Mutations in a nanobody against an anti-sigma factor antagonist

The target was an anti-sigma factor antagonist from Geodermatophilaceae.

Target sequence: MLFAVARGAVNGLPVLRVRGELDLSTVPLLAAYVDDALAPGPRSLVIDLTDTAFLDSSGARHLVHTAKRAAEAGTALQVVCPRGNVPVRLIIDLLELQRLVPVVESATLTDGEVGS

Starting nanobody, numbered sequentially rather than by an antibody scheme: ELQLVESGGGLVQAGGSLTVSCAASGRTSGIRIMAWSRQAPGKERELVAGIDHLGNLFYADTVKGRFTISRDNAKNTLYLQMNSLKPEDTAMYYCAAVARRRNPRSKFKVYWGQGTQVTVSG

The two are predicted to dock like this:
Amino acid sequence: MLFAVARGAVNGLPVLRVRGELDLSTVPLLAAYVDDALAPGPRSLVIDLTDTAFLDSSGARHLVHTAKRAAEAGTALQVVCPRGNVPVRLIIDLLELQRLVPVVESATLTDGEVGS
Amino acid sequence: ELQLVESGGGLVQAGGSLTVSCAASGRTSGIRIMAWSRQAPGKERELVAGIDHLGNLFYADTVKGRFTISRDNAKNTLYLQMNSLKPEDTAMYYCAAVARRRNPRSKFKVYWGQGTQVTVSG
């Protein structure tokens, strides 16, 4: 499965959709997309792992780093991983990633956003 | 098809040690992560320790310093050495693997063993 990051938006708020395997070799591409997404200082950012095939420790470390960068920039980060993405859910649970990064099963509405 | 078989469970006194094993067979070349989870009666299953294909090790806070995960790649066997065991470590211990199927377009799948019982008394 080819690694890809697709840019999107929900009500003007940036979404990065990650496909393929997020690992040491592919982290630099996601990092570049994150840099671009954070540069204008958005109120929120979503990293969507719905179609992500695999996440290893390098990928998880990058998501932690991204969460720290977003917090420093005042950006509310969500990482979306649906229950149906069982292999990635297992990795998230194993690494206890939700202790360091806001992981949600579906994108959630925040105050001031248009309803879904 | 990938199969996982646990062994080595048993009854042990608090403060004692025990090693459980998980033998992987079938298509093992696609394995990227192996892990141990456990489930005590009346509780949800929890992940305990894991190792990825790069050799990075992961441990739940409740077992850090007491448990050691390791893998023998030649035997396709995952080990969990458990030291300083406590009654709260009593559980069914399950082996899990995250593996790519043969087809390059296939998604990863999680494989589970049937478990091995560890009981810590006293």
């Amino acid at each position: 499965m080819l690694f890809a990051v697709a840019r999107g938006a929900v009500n003007g708020l940036p979404v990065l959709r990650v496909r393929g395997e997020l690992d040491l070799s592919t982290v630099p591409l996601l990092a570049a997309y994150v840099d671009d997404a954070l540069a204008p200082g958005p109120r929120s950012l979503v990293i969507d792992l719905t179609d992500t095939a695999f996440l290893d420790s390098s990928g998880a470390r990058h998501l932690v780093h991204t969460a720290k960068r977003a917090a420093e920039a005042g950006t509310a980060l969500q990482v979306v991983c649906p229950r149906g993405n069982v292999p990635v859910r297992l990795i998230i649970d194993l690494l206890e990633l939700q202790r360091l990064v806001p992981v949600v099963e579906s994108a959630t509405l925040t105050d001031g956003e248009v309803g879904s | 098809e990938l199969q996982l078989v646990e062994s080595g469970g048993g009854l042990v006194q608090a403060g004692g040690s025990l090693t459980v094993s998980c033998a992987a067979s079938g298509r093992t070349s696609g394995i990227r992560i192996m892990a141990w989870s456990r489930q005590a009666p009346g509780k949800e299953r929890e992940l305990v320790a894991g190792i990825d294909h790069l050799g990075n090790l992961f441990y739940a806070d409740t077992v850090k310093g007491r448990f050691t995960i390791s893998r023998d790649n030649a035997k396709n066997t995952l080990y969990l050495q458990m030291n300083s065991l406590k009654p709260e470590d009593t559980a069914m211990y399950y082996c899990a693997a995250v593996a790519r199927r043969r087809n390059p377009r296939s998604k990863f799948k999680v494989y589970w063993g049937q478990g091995t019982q560890v009981t810590v008394s006293g």

All structures and binding effects here came from computation, not from measurement.

1. The first mutant was V110I, in the binder's CDR3, where Val110 rested against the target's helical residues Val86, Pro87 and Leu90. Predicted binding under V110I was severely impaired. The mutant could not be placed on the target with confidence. Isoleucine is only one carbon larger than valine, so this spot probably had little room to spare.

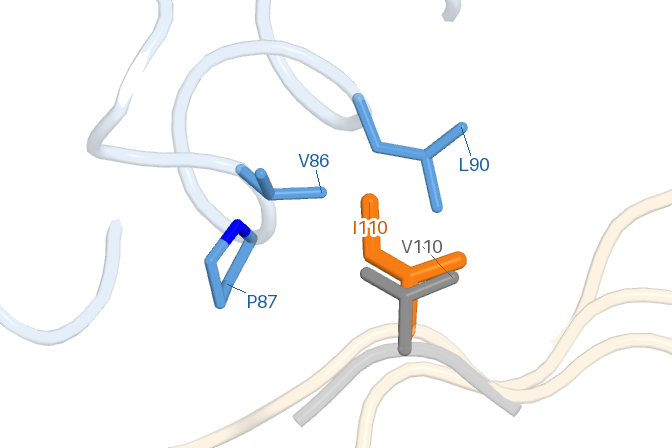
V110I laid onto the parent's pose, with the old side chain in gray, the new one in orange, and target residues Val86, Pro87 and Leu90 in blue. Throughout, dashed lines are the polar contacts of just the one model drawn; the description keeps to bonds found in a majority of the models.

2. V110Y replaced the same valine, beside the target's Val86, Pro87 and Leu90, with an aromatic residue. When binding was computed, the mutation hurt it badly. No reliable arrangement of the complex emerged, which again suggested a site too tight for a larger side chain. Val110 stayed.

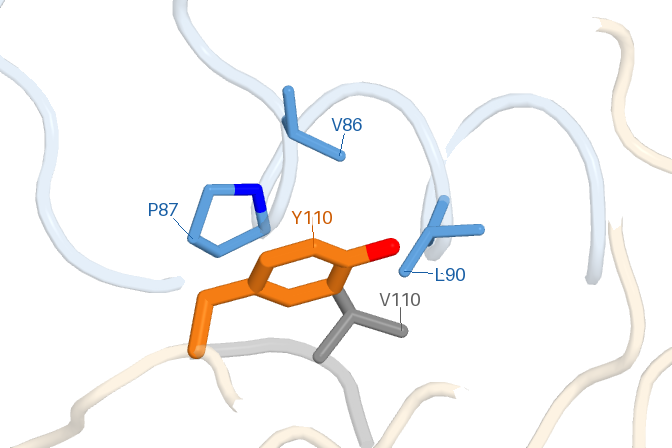
V110Y beside target residues Val86, Pro87 and Leu90.

3. In CDR2, F58H changed a phenylalanine that lay against the target's Ser57, Leu94 and Leu95. The predicted effect was that binding got neither stronger nor weaker. His58 still touched both leucines, though not Ser57, and the binder's His53 picked up a contact with the target's Asp56. One flat ring apparently could stand in for another here, but the parent sequence kept Phe58.

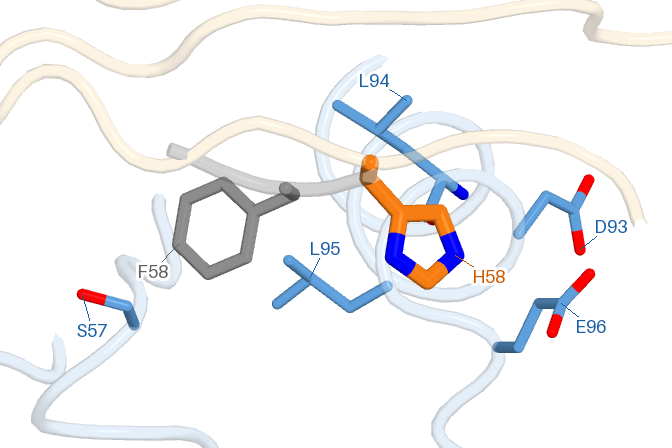
F58H with target residues Ser57, Asp93, Leu94, Leu95 and Glu96.

4. D52P removed a CDR2 aspartate that was hydrogen-bonded to the target's Ser57. With this mutation, the modelled complex was about as stable as before. Pro52 made no lasting contact, and the binder's Asn56 also lost its bond to Ser57. The binder's Phe58 traded the target's Ser57 and Leu95 for Glu96, while its Ile33 reached the target's Leu94. Either the bonds to Ser57 were worth little or the new packing made up for them. The mutation was not carried forward.

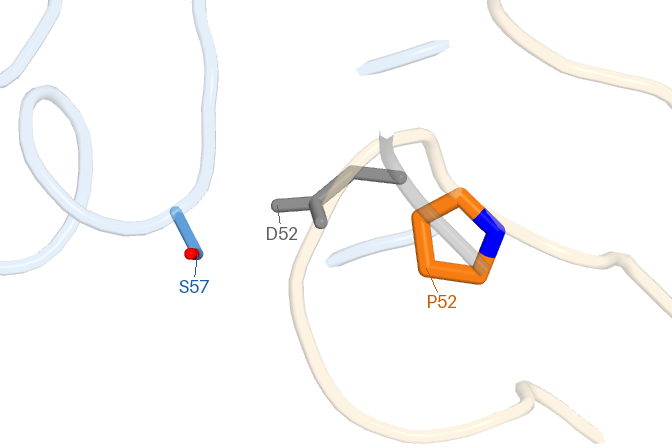
D52P near target residue Ser57.

5. K109D reversed the charge of a CDR3 lysine that only grazed the target's Pro87. For K109D, the model expected binding to rise sharply, and this mutant became the parent sequence. Asp109 grazed Pro87 just as lightly, and the binder's Asn56 lost its hydrogen bond to the target's Ser57, so the contacts did not explain the gain. One possibility was that an acid eased repulsion within a loop rich in arginine and lysine, steadying its shape.

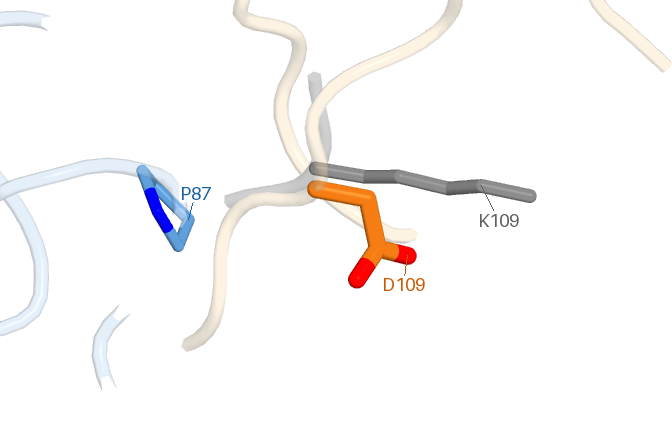
K109D next to target residue Pro87.

6. F58H was then made alongside Asp109, with the binder's Phe58 still lying on the target's Ser57, Leu94 and Leu95. Computed binding was greatly impaired, and the mutation was dropped. There was no trustworthy structure from which to read new contacts. A substitution that had been harmless in the starting design thus seemed to depend on the rest of the sequence.

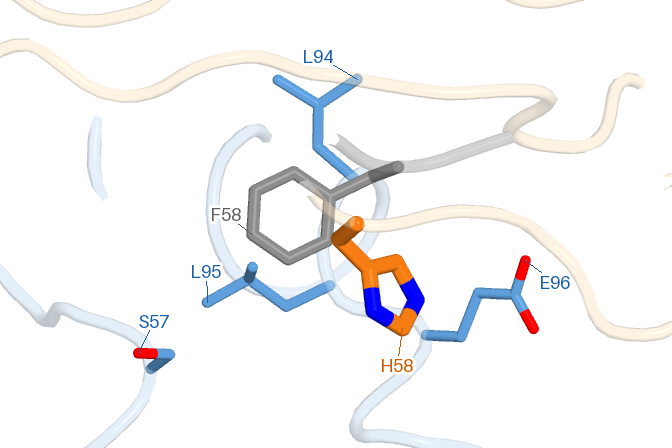
F58H with target residues Ser57, Leu94, Leu95 and Glu96.

7. F108M altered a CDR3 phenylalanine nestled among the target's Glu21, Ala53, Phe54 and Pro87. Binding was modelled for this mutant and suffered heavily. Met108 held on to Phe54 alone. Methionine is hydrophobic too, but its thin, flexible chain probably could not bridge the target's loop residues and helix as the broad ring had. Phe108 was retained.

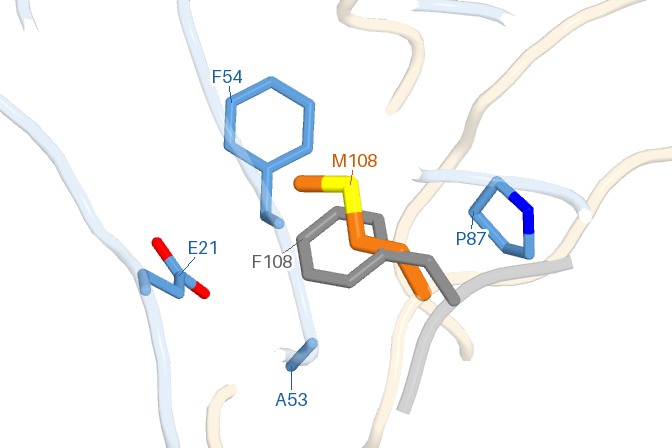
F108M among target residues Glu21, Ala53, Phe54 and Pro87.

8. R100K exchanged one positive residue for another in CDR3, where Arg100 formed a salt bridge with the target's Glu21. The expected effect was much weaker binding, so arginine stayed. Yet Lys100 kept the salt bridge, and hydrogen bonds appeared from the binder's Asp52 and Asn56 to the target's Ser57, and from the binder's Ser106 to the backbone of the target's Met1. These contacts did not account for the loss. Perhaps arginine's flat guanidinium group offered a geometry that lysine could not match.

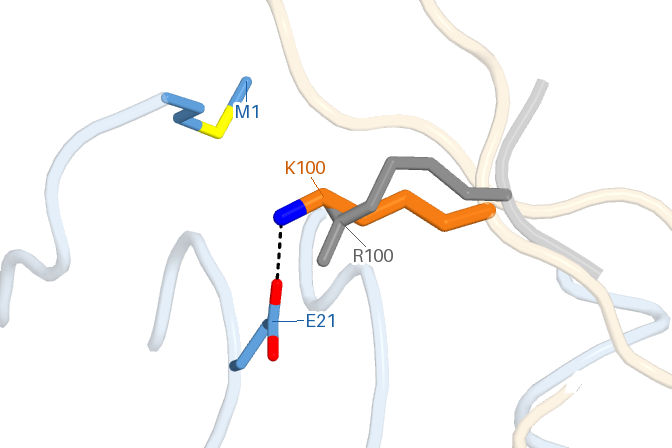
R100K with target residues Met1 and Glu21.

9. R100Y put an uncharged ring in place of that same arginine, the partner of the target's Glu21. Once the binder acquired it, the complex was predicted to be far less stable, and the parent sequence stood. No convincing binding mode was found. Losing the salt bridge may have contributed, although lysine had already suggested that charge alone was not enough.

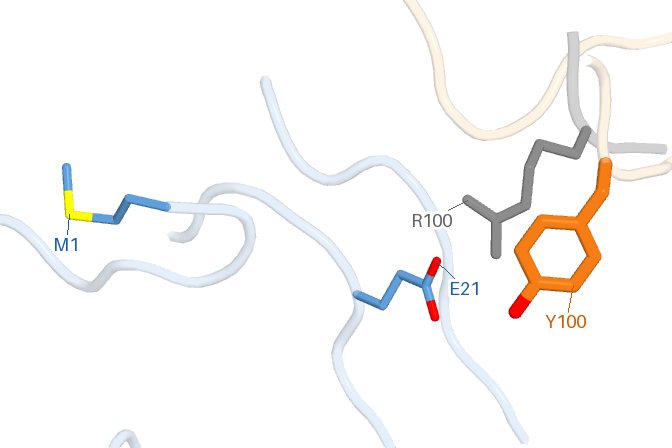
R100Y with target residues Met1 and Glu21.

10. In CDR1, I33P replaced an isoleucine that touched the target's Phe54 and Ile91. The model expected binding to fall, and the mutation was set aside. Pro33 kept both contacts, while the binder's His53 reached the target's Phe54 and its Asn56 bonded to the target's Ser57. The cost may therefore have lain in the backbone, since proline restricts its shape and removes an amide hydrogen.

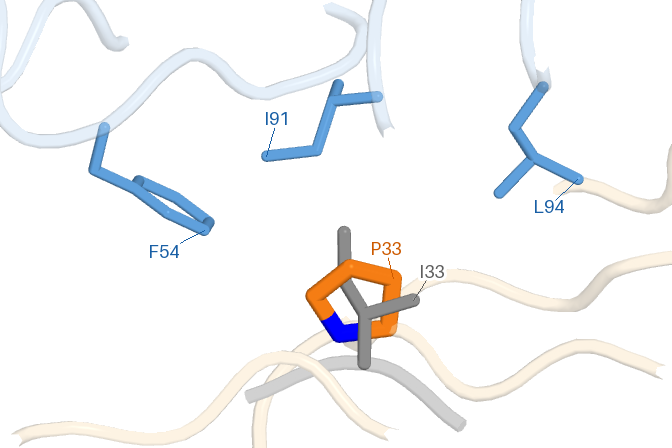
I33P beside target residues Phe54, Ile91 and Leu94.

11. V98I enlarged a CDR3 valine that, in the parent sequence, leaned on the target's Phe54. Predicted binding under V98I was impaired, so valine remained. Ile98 touched the target's Leu90 and Ile91 as well as Phe54, and the binder's Asn56 bonded to the target's Ser57. Touching more did not mean fitting better, and the extra carbon may have crowded this hydrophobic patch.

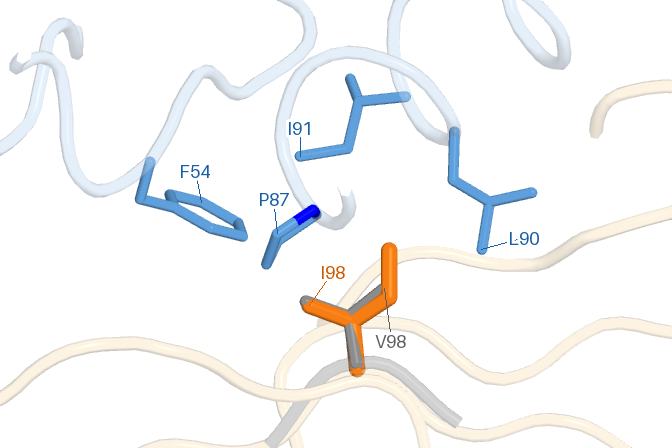
V98I among target residues Phe54, Pro87, Leu90 and Ile91.

12. F58I swapped the binder's ring over the target's Ser57, Leu94 and Leu95 for a branched aliphatic chain. In the calculation, this hurt binding severely, and it was not kept. The mutant's position on the target was left uncertain. Both isoleucine and histidine had now fared poorly in this parent sequence, which suggested that it needed a side chain both flat and hydrophobic here.

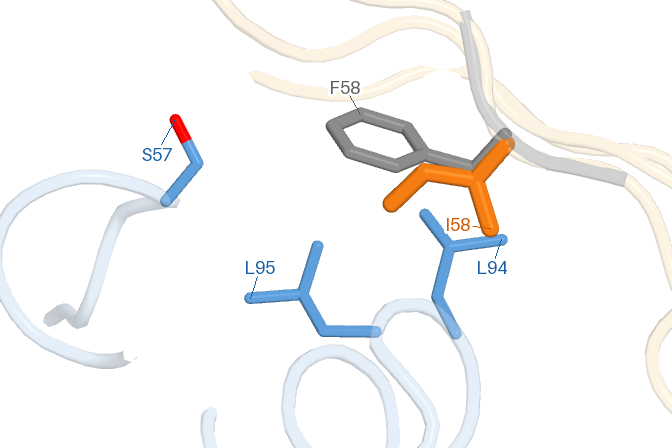
F58I laid onto the parent's pose, with target residues Ser57, Leu94 and Leu95.

13. V98N brought a polar amide to the binder position where valine met the target's Phe54. The likely effect, as modelled, was that binding got far weaker. No dependable complex was obtained, and Val98 was again retained. Burying an amide without hydrogen-bond partners is costly, so together with V98I this pointed to a site for something small and nonpolar.

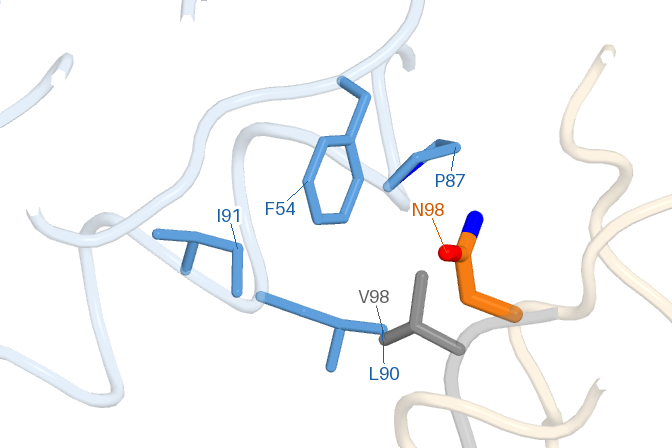
V98N among target residues Phe54, Pro87, Leu90 and Ile91.

14. I33T placed a smaller, hydroxyl-bearing residue where the binder's Ile33 contacted the target's Phe54 and Ile91. With I33T, the complex was predicted to be more stable, and this mutant, which also carried K109D, became the parent sequence. Thr33 touched only Ile91. In CDR2, Asp52 and Asn56 gained hydrogen bonds to the target's Ser57, and His53 settled against the target's Asp56. Unlike proline, threonine keeps isoleucine's branching and ordinary backbone, and its smaller size may have let CDR2 sit better. The bonds to Ser57 were unlikely to be the whole reason, since they had also appeared in poorer mutants.

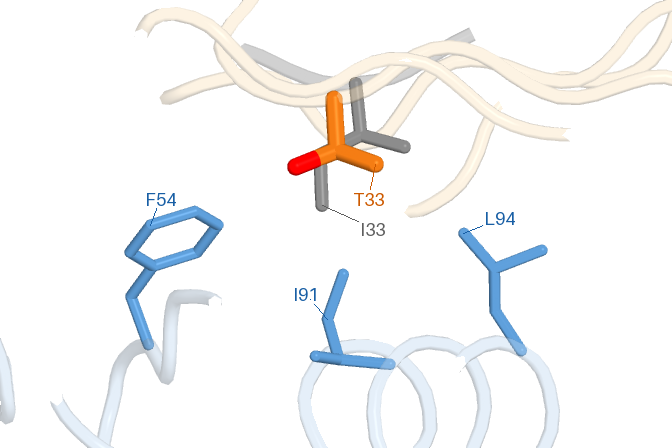
I33T beside target residues Phe54, Ile91 and Leu94.

15. F58H was next made alongside Thr33 and Asp109, where the binder's Phe58 covered the target's Leu94 and Leu95. The model expected binding to hold. His58 touched both leucines and hydrogen-bonded to the backbone of Leu94, while the binder's Asp52 and His53 let go of the target's Ser57 and Asp56, respectively. The gain and losses may have roughly cancelled, and the parent sequence was unchanged.

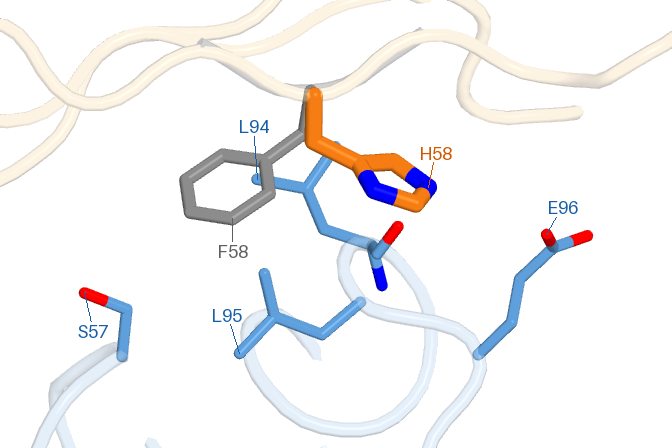
F58H with target residues Ser57, Leu94, Leu95 and Glu96.

16. H53K put a positive charge in CDR2, where His53 rested on the target's Asp56. Computed binding under H53K was essentially preserved. Lys53 formed no salt bridge with that aspartate, nor any other persistent contact, which suggested that this position contributed little. The mutation was not adopted.

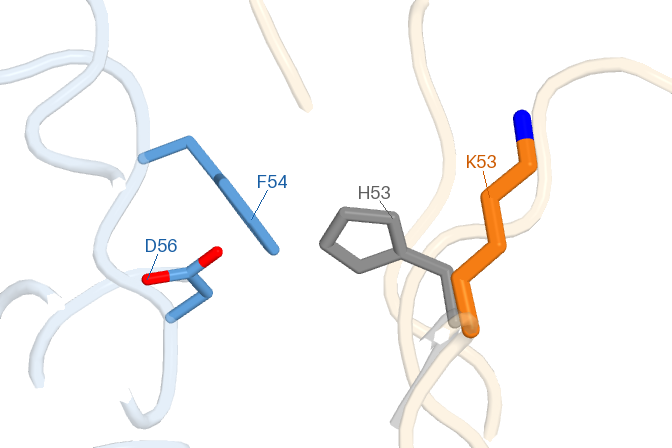
H53K near target residues Phe54 and Asp56.

The best design overall was I33T+K109D, with a confidently modelled interface and far better predicted binding than the starting nanobody.

Final sequence: ELQLVESGGGLVQAGGSLTVSCAASGRTSGIRTMAWSRQAPGKERELVAGIDHLGNLFYADTVKGRFTISRDNAKNTLYLQMNSLKPEDTAMYYCAAVARRRNPRSKFDVYWGQGTQVTVSG

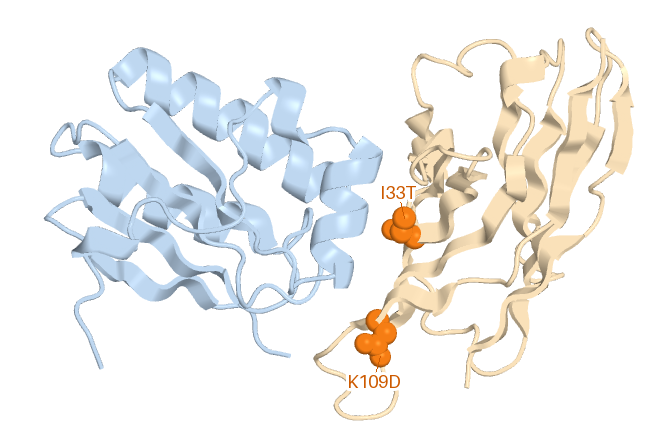
The whole final complex, with the target in pale blue, the binder in pale orange and the side chains of I33T+K109D as orange spheres.

Taken together, the predictions favored a binder that fitted closely over the target's hydrophobic surface at Phe54, Val86, Pro87, Leu90 and Ile91. CDR3 carried much of that fit, with small valines at 98 and 110 and a broad phenylalanine ring at 108. Beside it, the target's Glu21 paired with the binder's Arg100, which neither lysine nor tyrosine could replace, and with the binder's Arg32, which was never varied. Over the target's Leu94 and Leu95, phenylalanine was the dependable choice at binder position 58, as histidine was tolerated only in some backgrounds.

The predictions also favored threonine at binder position 33 and aspartate over lysine at 109, while positions 52 and 53 each accepted the one substitution tried. They argued against extra bulk at 98 or 110, a polar amide at 98, proline at 33 and loss of the ring at 58 or 108. Added contacts alone were a poor guide, since the largest predicted gain came from a residue that hardly met the target.